# Fitting a minibinder to a Streptomyces resolvase domain

The surface this binder covers, on the N-terminal domain of a Streptomyces resolvase, combines a strand with neighbouring loops and helices. It presents aromatic rings and prolines, together with arginines and other polar side chains.

Target sequence: MSTARDTAVLYVCAERSPGNPGVAAERAEQEGKEFAEARNLGVVETIRDPYGEVDPQARMGWQKVRRMAVRREICTVIVRWPSAISPDHETRYTEIAALQENGVRVLFSWAPLAEGPVQ

Starting binder, 81 residues: SAKKLEKEYKKALKKAIKEAKKEGQKDKTKALKKLKKASVKDLEKEGEKVMKLVNDGPYSAYLVDLAATAAQAVDNFLEAQ

Backbone model:
């Protein structure tokens, strides 16, 4: 049965990825969309922030994610991995808790790109 | 560095196990105890398991820390190839 009414926002903040500059945001977006499809989540918007602002509450895109959560416009926020929110443990906890107070889950779309078993 | 990431992984795993036991989450505790200090190549599979535990269960800050450490270790390994 379709779950097309479960809504998500895809949040991307990966512009300064070391080792793979210039493609990190594109990879995060592609992986996030694939993750959403696999879980029957309807991505109503993809929101990008430039990487570099360590305080998520100072990021324009993340501010919008929080407003969407307060307004109950989404049930899920998809990010690639926890550092996309913040590299700091306490800051990540605070932001995820704020979303959960509004009934919004945070899901992480990261998966290794496996070529097969090692050996 | 790989030693720093291994240390952070072990620290996060210990905290996640302690939390899961305190909350009576027997299946999660069992799954976490199967996760061991492993070579970076084993962390590809362990990283997937950690992300699944994070995504499919109640929120846990310690599981999120474990996920962050595992993913970084895997990404560092892939860059070194």
């Amino acid at each position: 049965m379709s779950t097309a009414r479960d809504t998500a926002v895809l949040y991307v903040c990966a512009e300064r990825s070391p080792g793979n500059p210039g493609v990190a945001a594109e990879r995060a977006e592609q992986e996030g969309k694939e993750f959403a499809e696999a879980r029957n989540l309807g991505v109503v918007e993809t929101i990008r922030d430039p990487y570099g602002e360590v305080d998520p509450q100072a990021r324009m895109g993340w501010q919008k994610v929080r407003r969407m959560a307060v307004r109950r416009e989404i049930c899920t926020v998809i990010v690639r991995w926890p550092s996309a929110i913040s590299p700091d443990h306490e800051t990540r906890y605070t932001e995820i808790a704020a979303l959960q107070e509004n009934g919004v889950r945070v899901l992480f779309s990261w998966a290794p790109l496996a070529e097969g078993p090692v050996q | 560095s790989a030693k720093k990431l291994e240390k952070e992984y072990k620290k996060a795993l210990k905290k996640a196990i302690k939390e899961a036991k305190k909350e009576g989450q027997k299946d999660k505790t069992k799954a976490l105890k199967k996760l061991k200090k492993a070579s970076v190549k084993d962390l590809e599979k362990e990283g997937e398991k950690v992300m699944k535990l994070v995504n499919d269960g109640p929120y846990s800050a310690y599981l999120v820390d474990l996920a962050a450490t595992a993913a970084q270790a895997v990404d560092n390994f892939l860059e070194a190839q």

The binder meets this surface mainly through its third and fourth helices and the loop between them. Each design applies one or more changes to the running best, initially the starting binder. All structures, and all judgments of whether binding improves, worsens or holds, are computed rather than measured.

## Design 1: E48Q

What happens when binder Glu48, in helix 3, becomes glutamine?

Prediction: The change is deleterious. Glu48 rests against target Pro112, and glutamine has a similar shape without the charge. The new complex cannot be modelled reliably, so contacts offer no explanation. Glu48 stays.

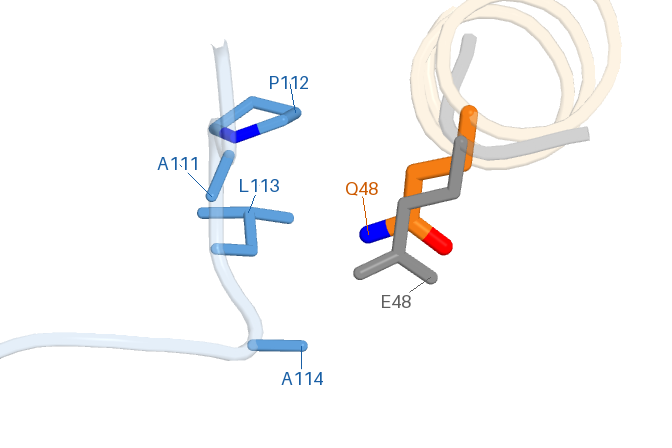
E48Q is shown with the old side chain in gray, the new one in orange, and target residues Ala111 to Ala114 in blue. Only one of the repeated predictions is pictured each time, with dashes for its possible hydrogen bonds; only those that persist from model to model count as bonds in the text.

## Design 2: E48Q/M51L

What if glutamine at binder position 48 comes with leucine in place of Met51, a turn along helix 3?

Prediction: Binding is expected to weaken. Met51 originally lies against target Phe108 and Trp110, but this design's placement is uncertain. Since E48Q is unfavorable alone, leucine's own effect is unclear. Neither change is kept.

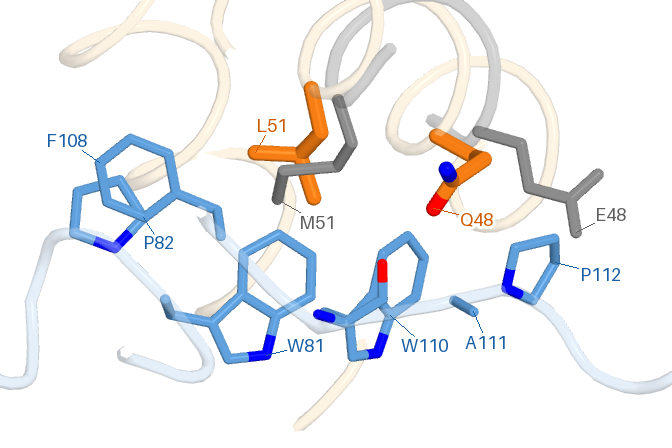
E48Q/M51L appears beside target Trp81, Phe108, Trp110 and Pro112.

## Design 3: V54M

How does a longer methionine fare in place of binder Val54, in helix 3?

Prediction: The change is roughly neutral. Valine's contact with target Phe108 disappears and the binder repositions. Binder Ala61 gains target Ile96 and Ala97, while other helix 4 contacts with target Trp81, Pro82 and Trp110 are lost. Gains and losses may cancel, and Val54 stays.

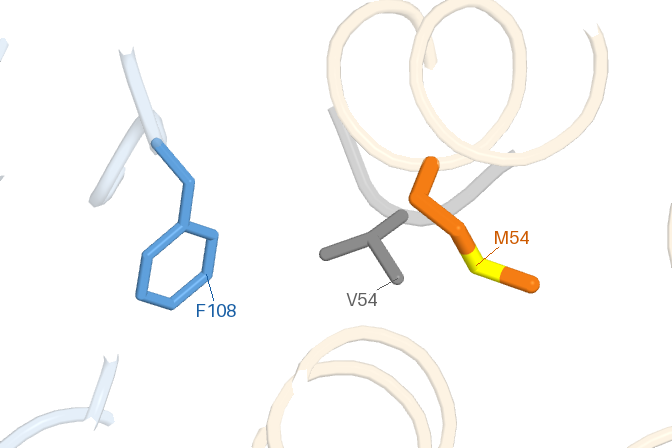
V54M is shown with target Phe108.

## Design 4: K41G/E79Y

What follows from replacing binder Lys41 in helix 3 with glycine and Glu79 in helix 4 with tyrosine?

Prediction: Computed binding is about the same. Position 41 makes no lasting contact in either form, and tyrosine gives up only Glu79's glancing touch on target Pro18. Both positions appear peripheral, and the pair is set aside.

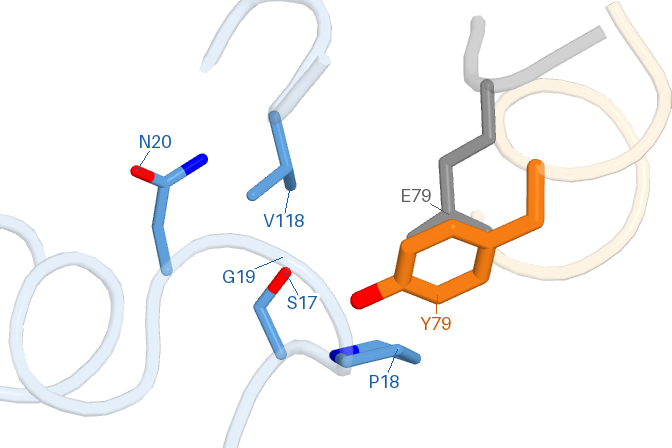
E79Y is drawn with target Ser17, Pro18, Gly19 and Asn20.

## Design 5: A61L/A68G

In binder helix 4, what if Ala61 grows to leucine while Ala68 shrinks to glycine?

Prediction: The pair is deleterious and is dropped. Ala61 originally touches target Tyr93, and Ala68 touches target Pro82. Leucine might crowd the interface, or flexible glycine might loosen the helix, but there is no dependable model of the complex and neither change is isolated.

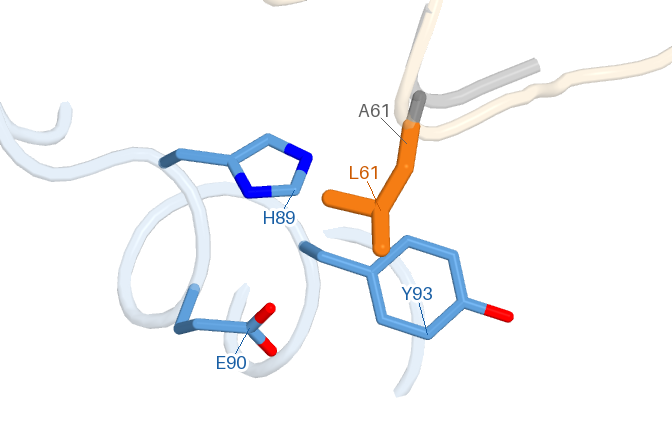
A61L appears with target His89, Glu90 and Tyr93.

## Design 6: A71E

What does glutamate do in place of binder Ala71, in helix 4?

Prediction: Binding is predicted to be weaker. Alanine's methyl group sits against target Trp81 and Trp110. A larger, charged group plausibly fits poorly between these rings, although the altered binder cannot be placed with confidence. The starting binder remains the running best.

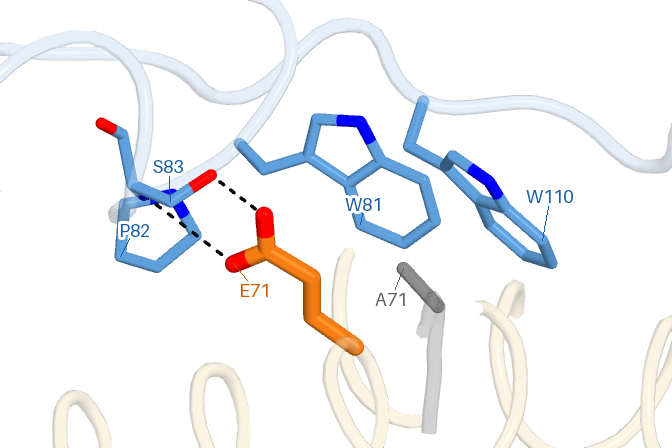
A71E is shown among target Trp81, Pro82, Ser83 and Trp110.

## Design 7: E48M/Q72E

How does the binder respond to methionine at position 48 in helix 3 and glutamate at position 72 in helix 4?

Prediction: The pair is beneficial and gives the new running best. Where Glu48 reaches only target Pro112, Met48 also covers Trp110 and Ala111. Binder position 72 just grazes target Trp81 before and after. A flexible, nonpolar chain on this hydrophobic loop is a plausible explanation, though the two changes are not separated.

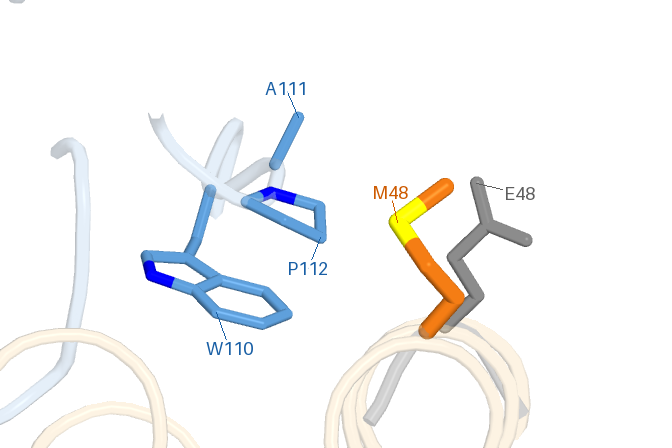
E48M is drawn beside target Trp110, Ala111 and Pro112.

## Design 8: M48R/L78F

What if binder Met48 becomes arginine and Leu78, late in helix 4, becomes phenylalanine?

Prediction: Modelled binding is weaker. Arginine keeps target Pro112 but loses Trp110 and Ala111, while either residue at binder position 78 touches target Leu113. Reduced coverage of the loop may be responsible, even though binder Met51 gains target Phe108. Both changes are discarded.

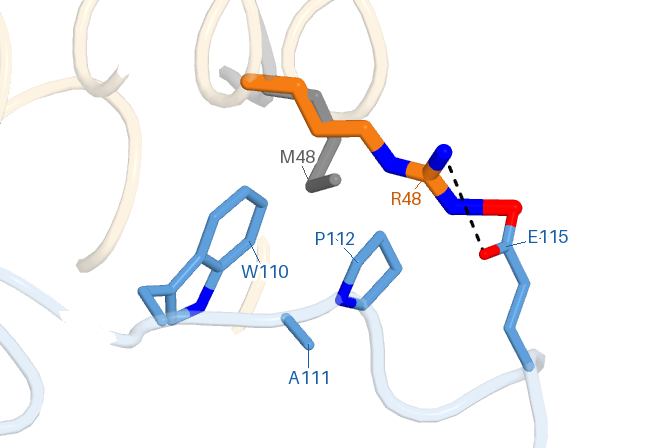
M48R appears with target Trp110, Ala111, Pro112 and Glu115.

## Design 9: M48K

What does lysine alone do at binder position 48?

Prediction: It is deleterious. Like arginine, lysine retains target Pro112 and gives up Trp110 and Ala111. This single change suggests that length is insufficient and that methionine's nonpolar end suits the loop. Met48 stays.

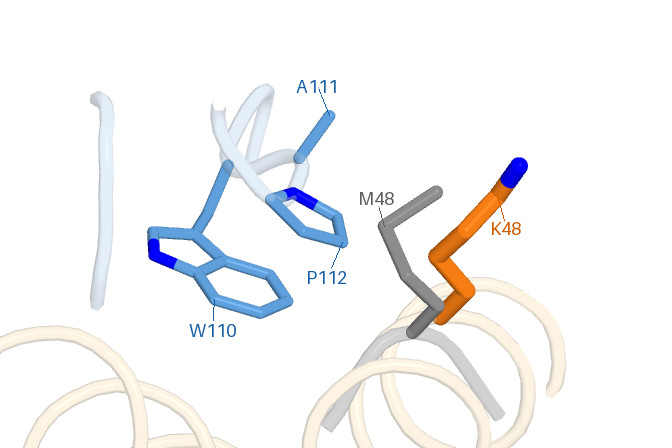
M48K is shown beside target Trp110, Ala111 and Pro112.

## Design 10: Y62K

What happens when binder Tyr62, early in helix 4, becomes lysine?

Prediction: Binding is predicted to be much stronger, and Y62K joins the running best. Tyrosine has no persistent partner, whereas lysine lies against target Tyr93, where its hydrocarbon stem and positive charge could suit the aromatic ring.

The binder also settles differently. Its Met51 trades target Trp110 for Trp81 and Phe108, its Tyr59 moves from target Tyr93 to Arg105, and its Met48 leaves target Ala111. The gain may reflect this rearrangement as well as the new contact.

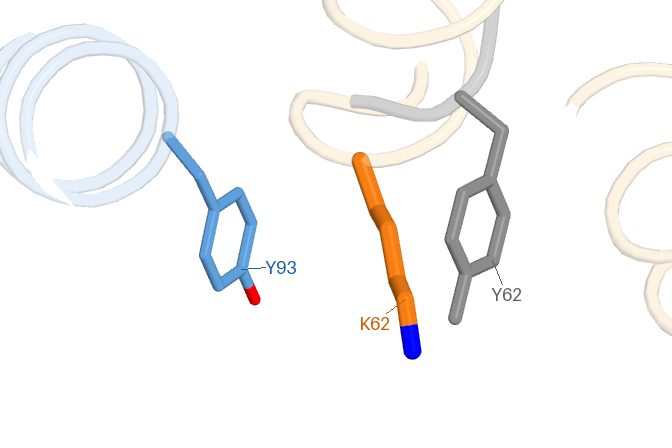
Y62K is shown with target Tyr93, the old binder overlaid on the new pose.

## Design 11: Y59H/A68M

How does histidine at binder loop position 59 fare alongside methionine at position 68 in helix 4?

Prediction: The combination is deleterious and is not kept. Tyr59 leans on target Gln100 and Arg105 and hydrogen-bonds to the backbone of target Val106. His59 offers only a hydrogen bond from its own backbone to Gln100. Met68 adds target Trp81 to alanine's partners, Pro82 and Phe108. Lost loop contacts or added bulk could explain the result.

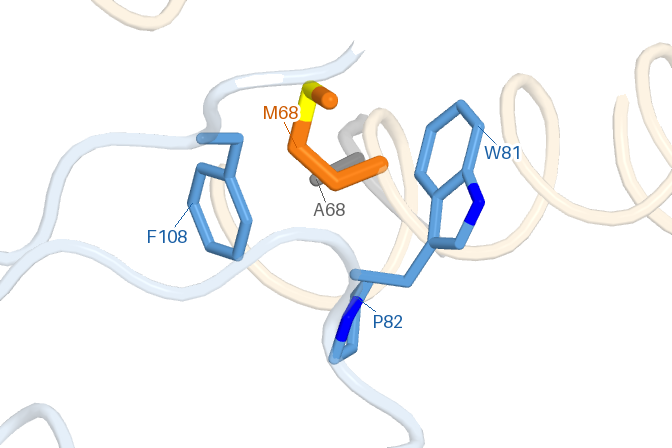
A68M appears with target Trp81, Pro82 and Phe108.

## Design 12: D56E

What is the effect of lengthening binder Asp56, at the end of helix 3, to glutamate?

Prediction: Computed binding weakens. Although the charge is preserved, the salt bridge to target Arg39 disappears, as does the hydrogen bond from binder Gly57's backbone to target Arg105. Aspartate's shorter reach seems to position the charge better, so it stays.

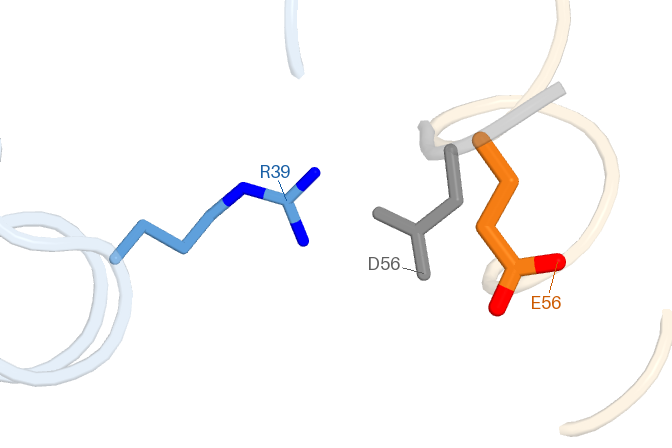
D56E is drawn with target Arg39.

## Design 13: Y59K/A68V

What if binder Tyr59 becomes lysine and Ala68 becomes valine?

Prediction: The pair is strongly deleterious and is dropped. Lys59 only brushes target Gln100, losing tyrosine's hold on target Arg105 and Val106. Val68 reaches target Trp81 as well as Pro82 and Phe108, but binder Val54 loses Phe108, and binder Gly57 and Ala61 lose backbone hydrogen bonds to the target. A loosened loop and a branched residue in a tight helical site may both contribute.

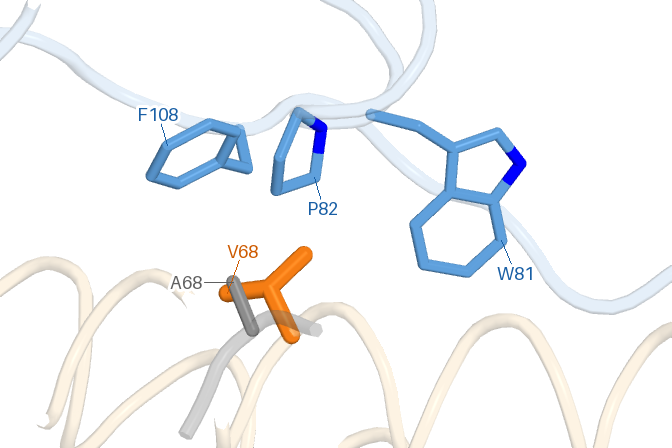
A68V is shown with target Trp81, Pro82 and Phe108.

## Design 14: T69S

What does trimming binder Thr69, in helix 4, to serine do?

Prediction: Binding is expected to be stronger, and Ser69 is carried forward. Both residues hydrogen-bond to target Arg92, so the contacts do not explain the gain. Serine may simply supply the hydroxyl with less crowding.

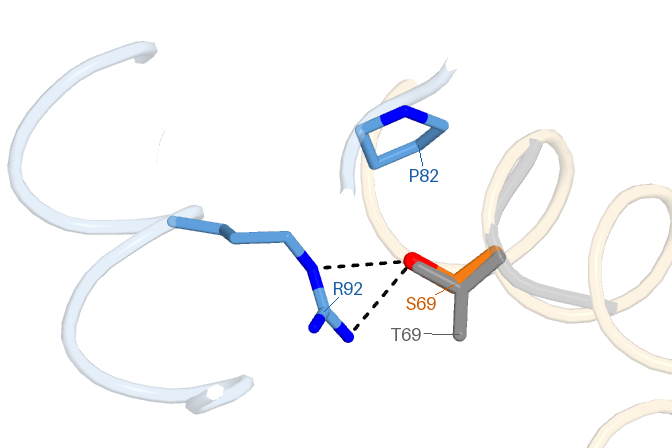
T69S appears beside target Pro82 and Arg92.

## Design 15: A71L

How does leucine fare in place of binder Ala71?

Prediction: Modelled binding is much weaker. Either side chain touches target Trp81, but with leucine, binder Asn55 loses target Phe35 and binder Tyr59 no longer rests against target Gln100 and Arg105. Together with A71E, this suggests a size limit, with extra bulk disturbing distant contacts. Ala71 stays.

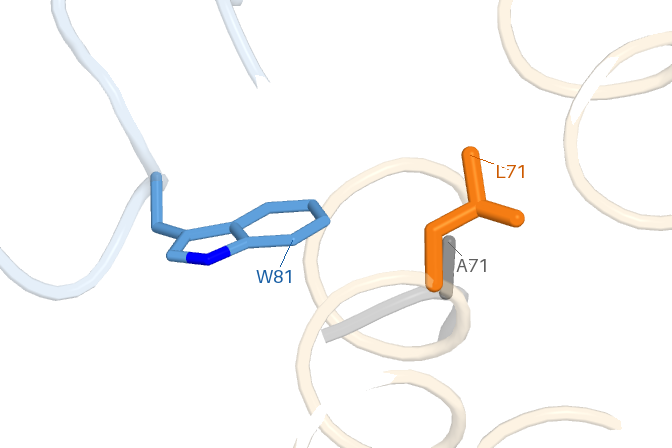
A71L is drawn with target Trp81.

## Design 16: S69R/A71L

What if leucine at binder position 71 is paired with arginine in place of Ser69?

Prediction: The pair is strongly deleterious. Serine's hydrogen bond to target Arg92 gives way to a contact that brings positive charges together. Leu71 still touches target Trp81, but binder Asp75 loses its hydrogen bond to that residue. Repulsion is plausible, yet A71L alone is very unfavorable, so arginine's share is uncertain. Neither change is kept.

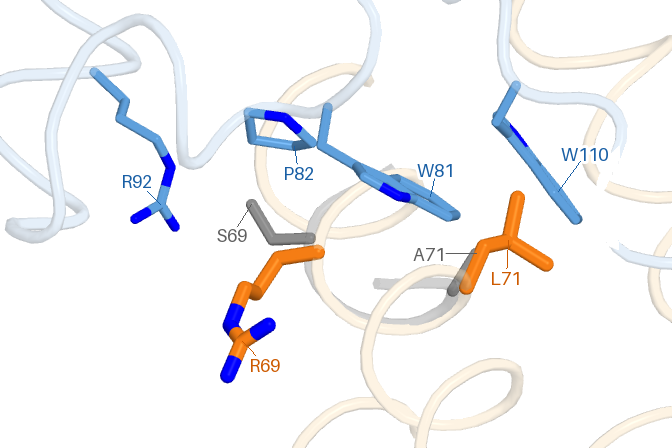
S69R/A71L is shown with target Trp81, Pro82, Arg92 and Trp110.

## Design 17: D65Y

What happens when binder Asp65, in helix 4, becomes tyrosine?

Prediction: The change is about neutral. Aspartate hydrogen-bonds to target His89, forms a salt bridge with Arg92 and touches Tyr93. Tyrosine lies against the same residues, and its broader surface may compensate for the lost polar bonds. Asp65 is retained.

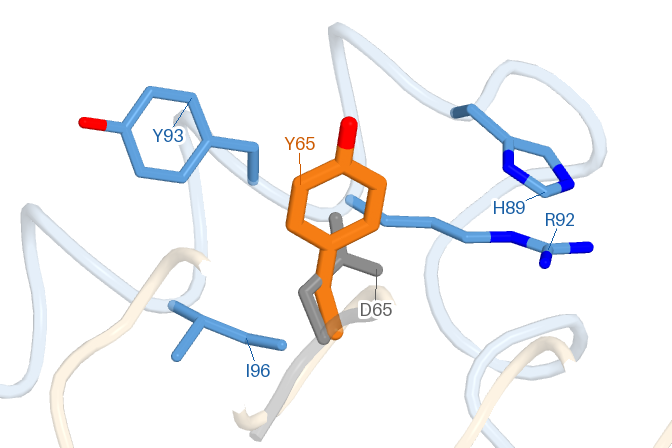
D65Y appears with target His89, Arg92, Tyr93 and Ile96.

## The overall best: E48M/Y62K/T69S/Q72E

Design 14 is the overall best, with a confidently modelled interface and much stronger predicted binding than the starting binder.

Final sequence: SAKKLEKEYKKALKKAIKEAKKEGQKDKTKALKKLKKASVKDLEKEGMKVMKLVNDGPYSAKLVDLAASAAEAVDNFLEAQ

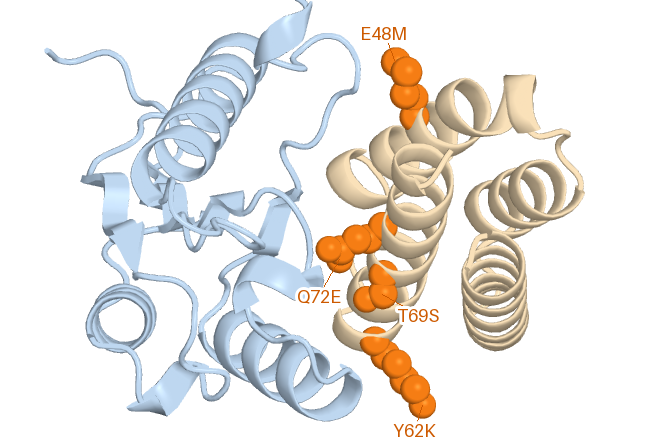
The final complex shows the target in pale blue and the binder in pale orange, with the side chains of E48M/Y62K/T69S/Q72E as orange spheres.

## What this target wants from a binder

The predictions favor nonpolar side chains on helix 3, where binder Met48, Met51 and Val54 together cover target Trp81, Phe108, Trp110 and Pro112. Beside them, binder Asn55 and Tyr59 hydrogen-bond to the backbone of the target's strand, and the short, acidic binder Asp56 pairs with target Arg39.

On helix 4, they favor lysine at position 62 against target Tyr93, serine at 69 beside target Arg92, and a small alanine at 71 against target Trp81. Alanine also appears suitable at binder positions 61 and 68, although that evidence, as for Tyr59, comes from paired changes. Binder position 65 accepts aspartate or tyrosine. In the final model, binder Glu72 and Asp75 add hydrogen bonds to target Ser83 and Trp81, respectively.

In the binder, the predictions argue against bulk at 71, glutamine or a positive charge at 48, a longer acid at 56 and, less certainly, arginine at 69. A larger side chain can keep its local partner while contacts elsewhere are lost, so each change is best judged across the whole interface.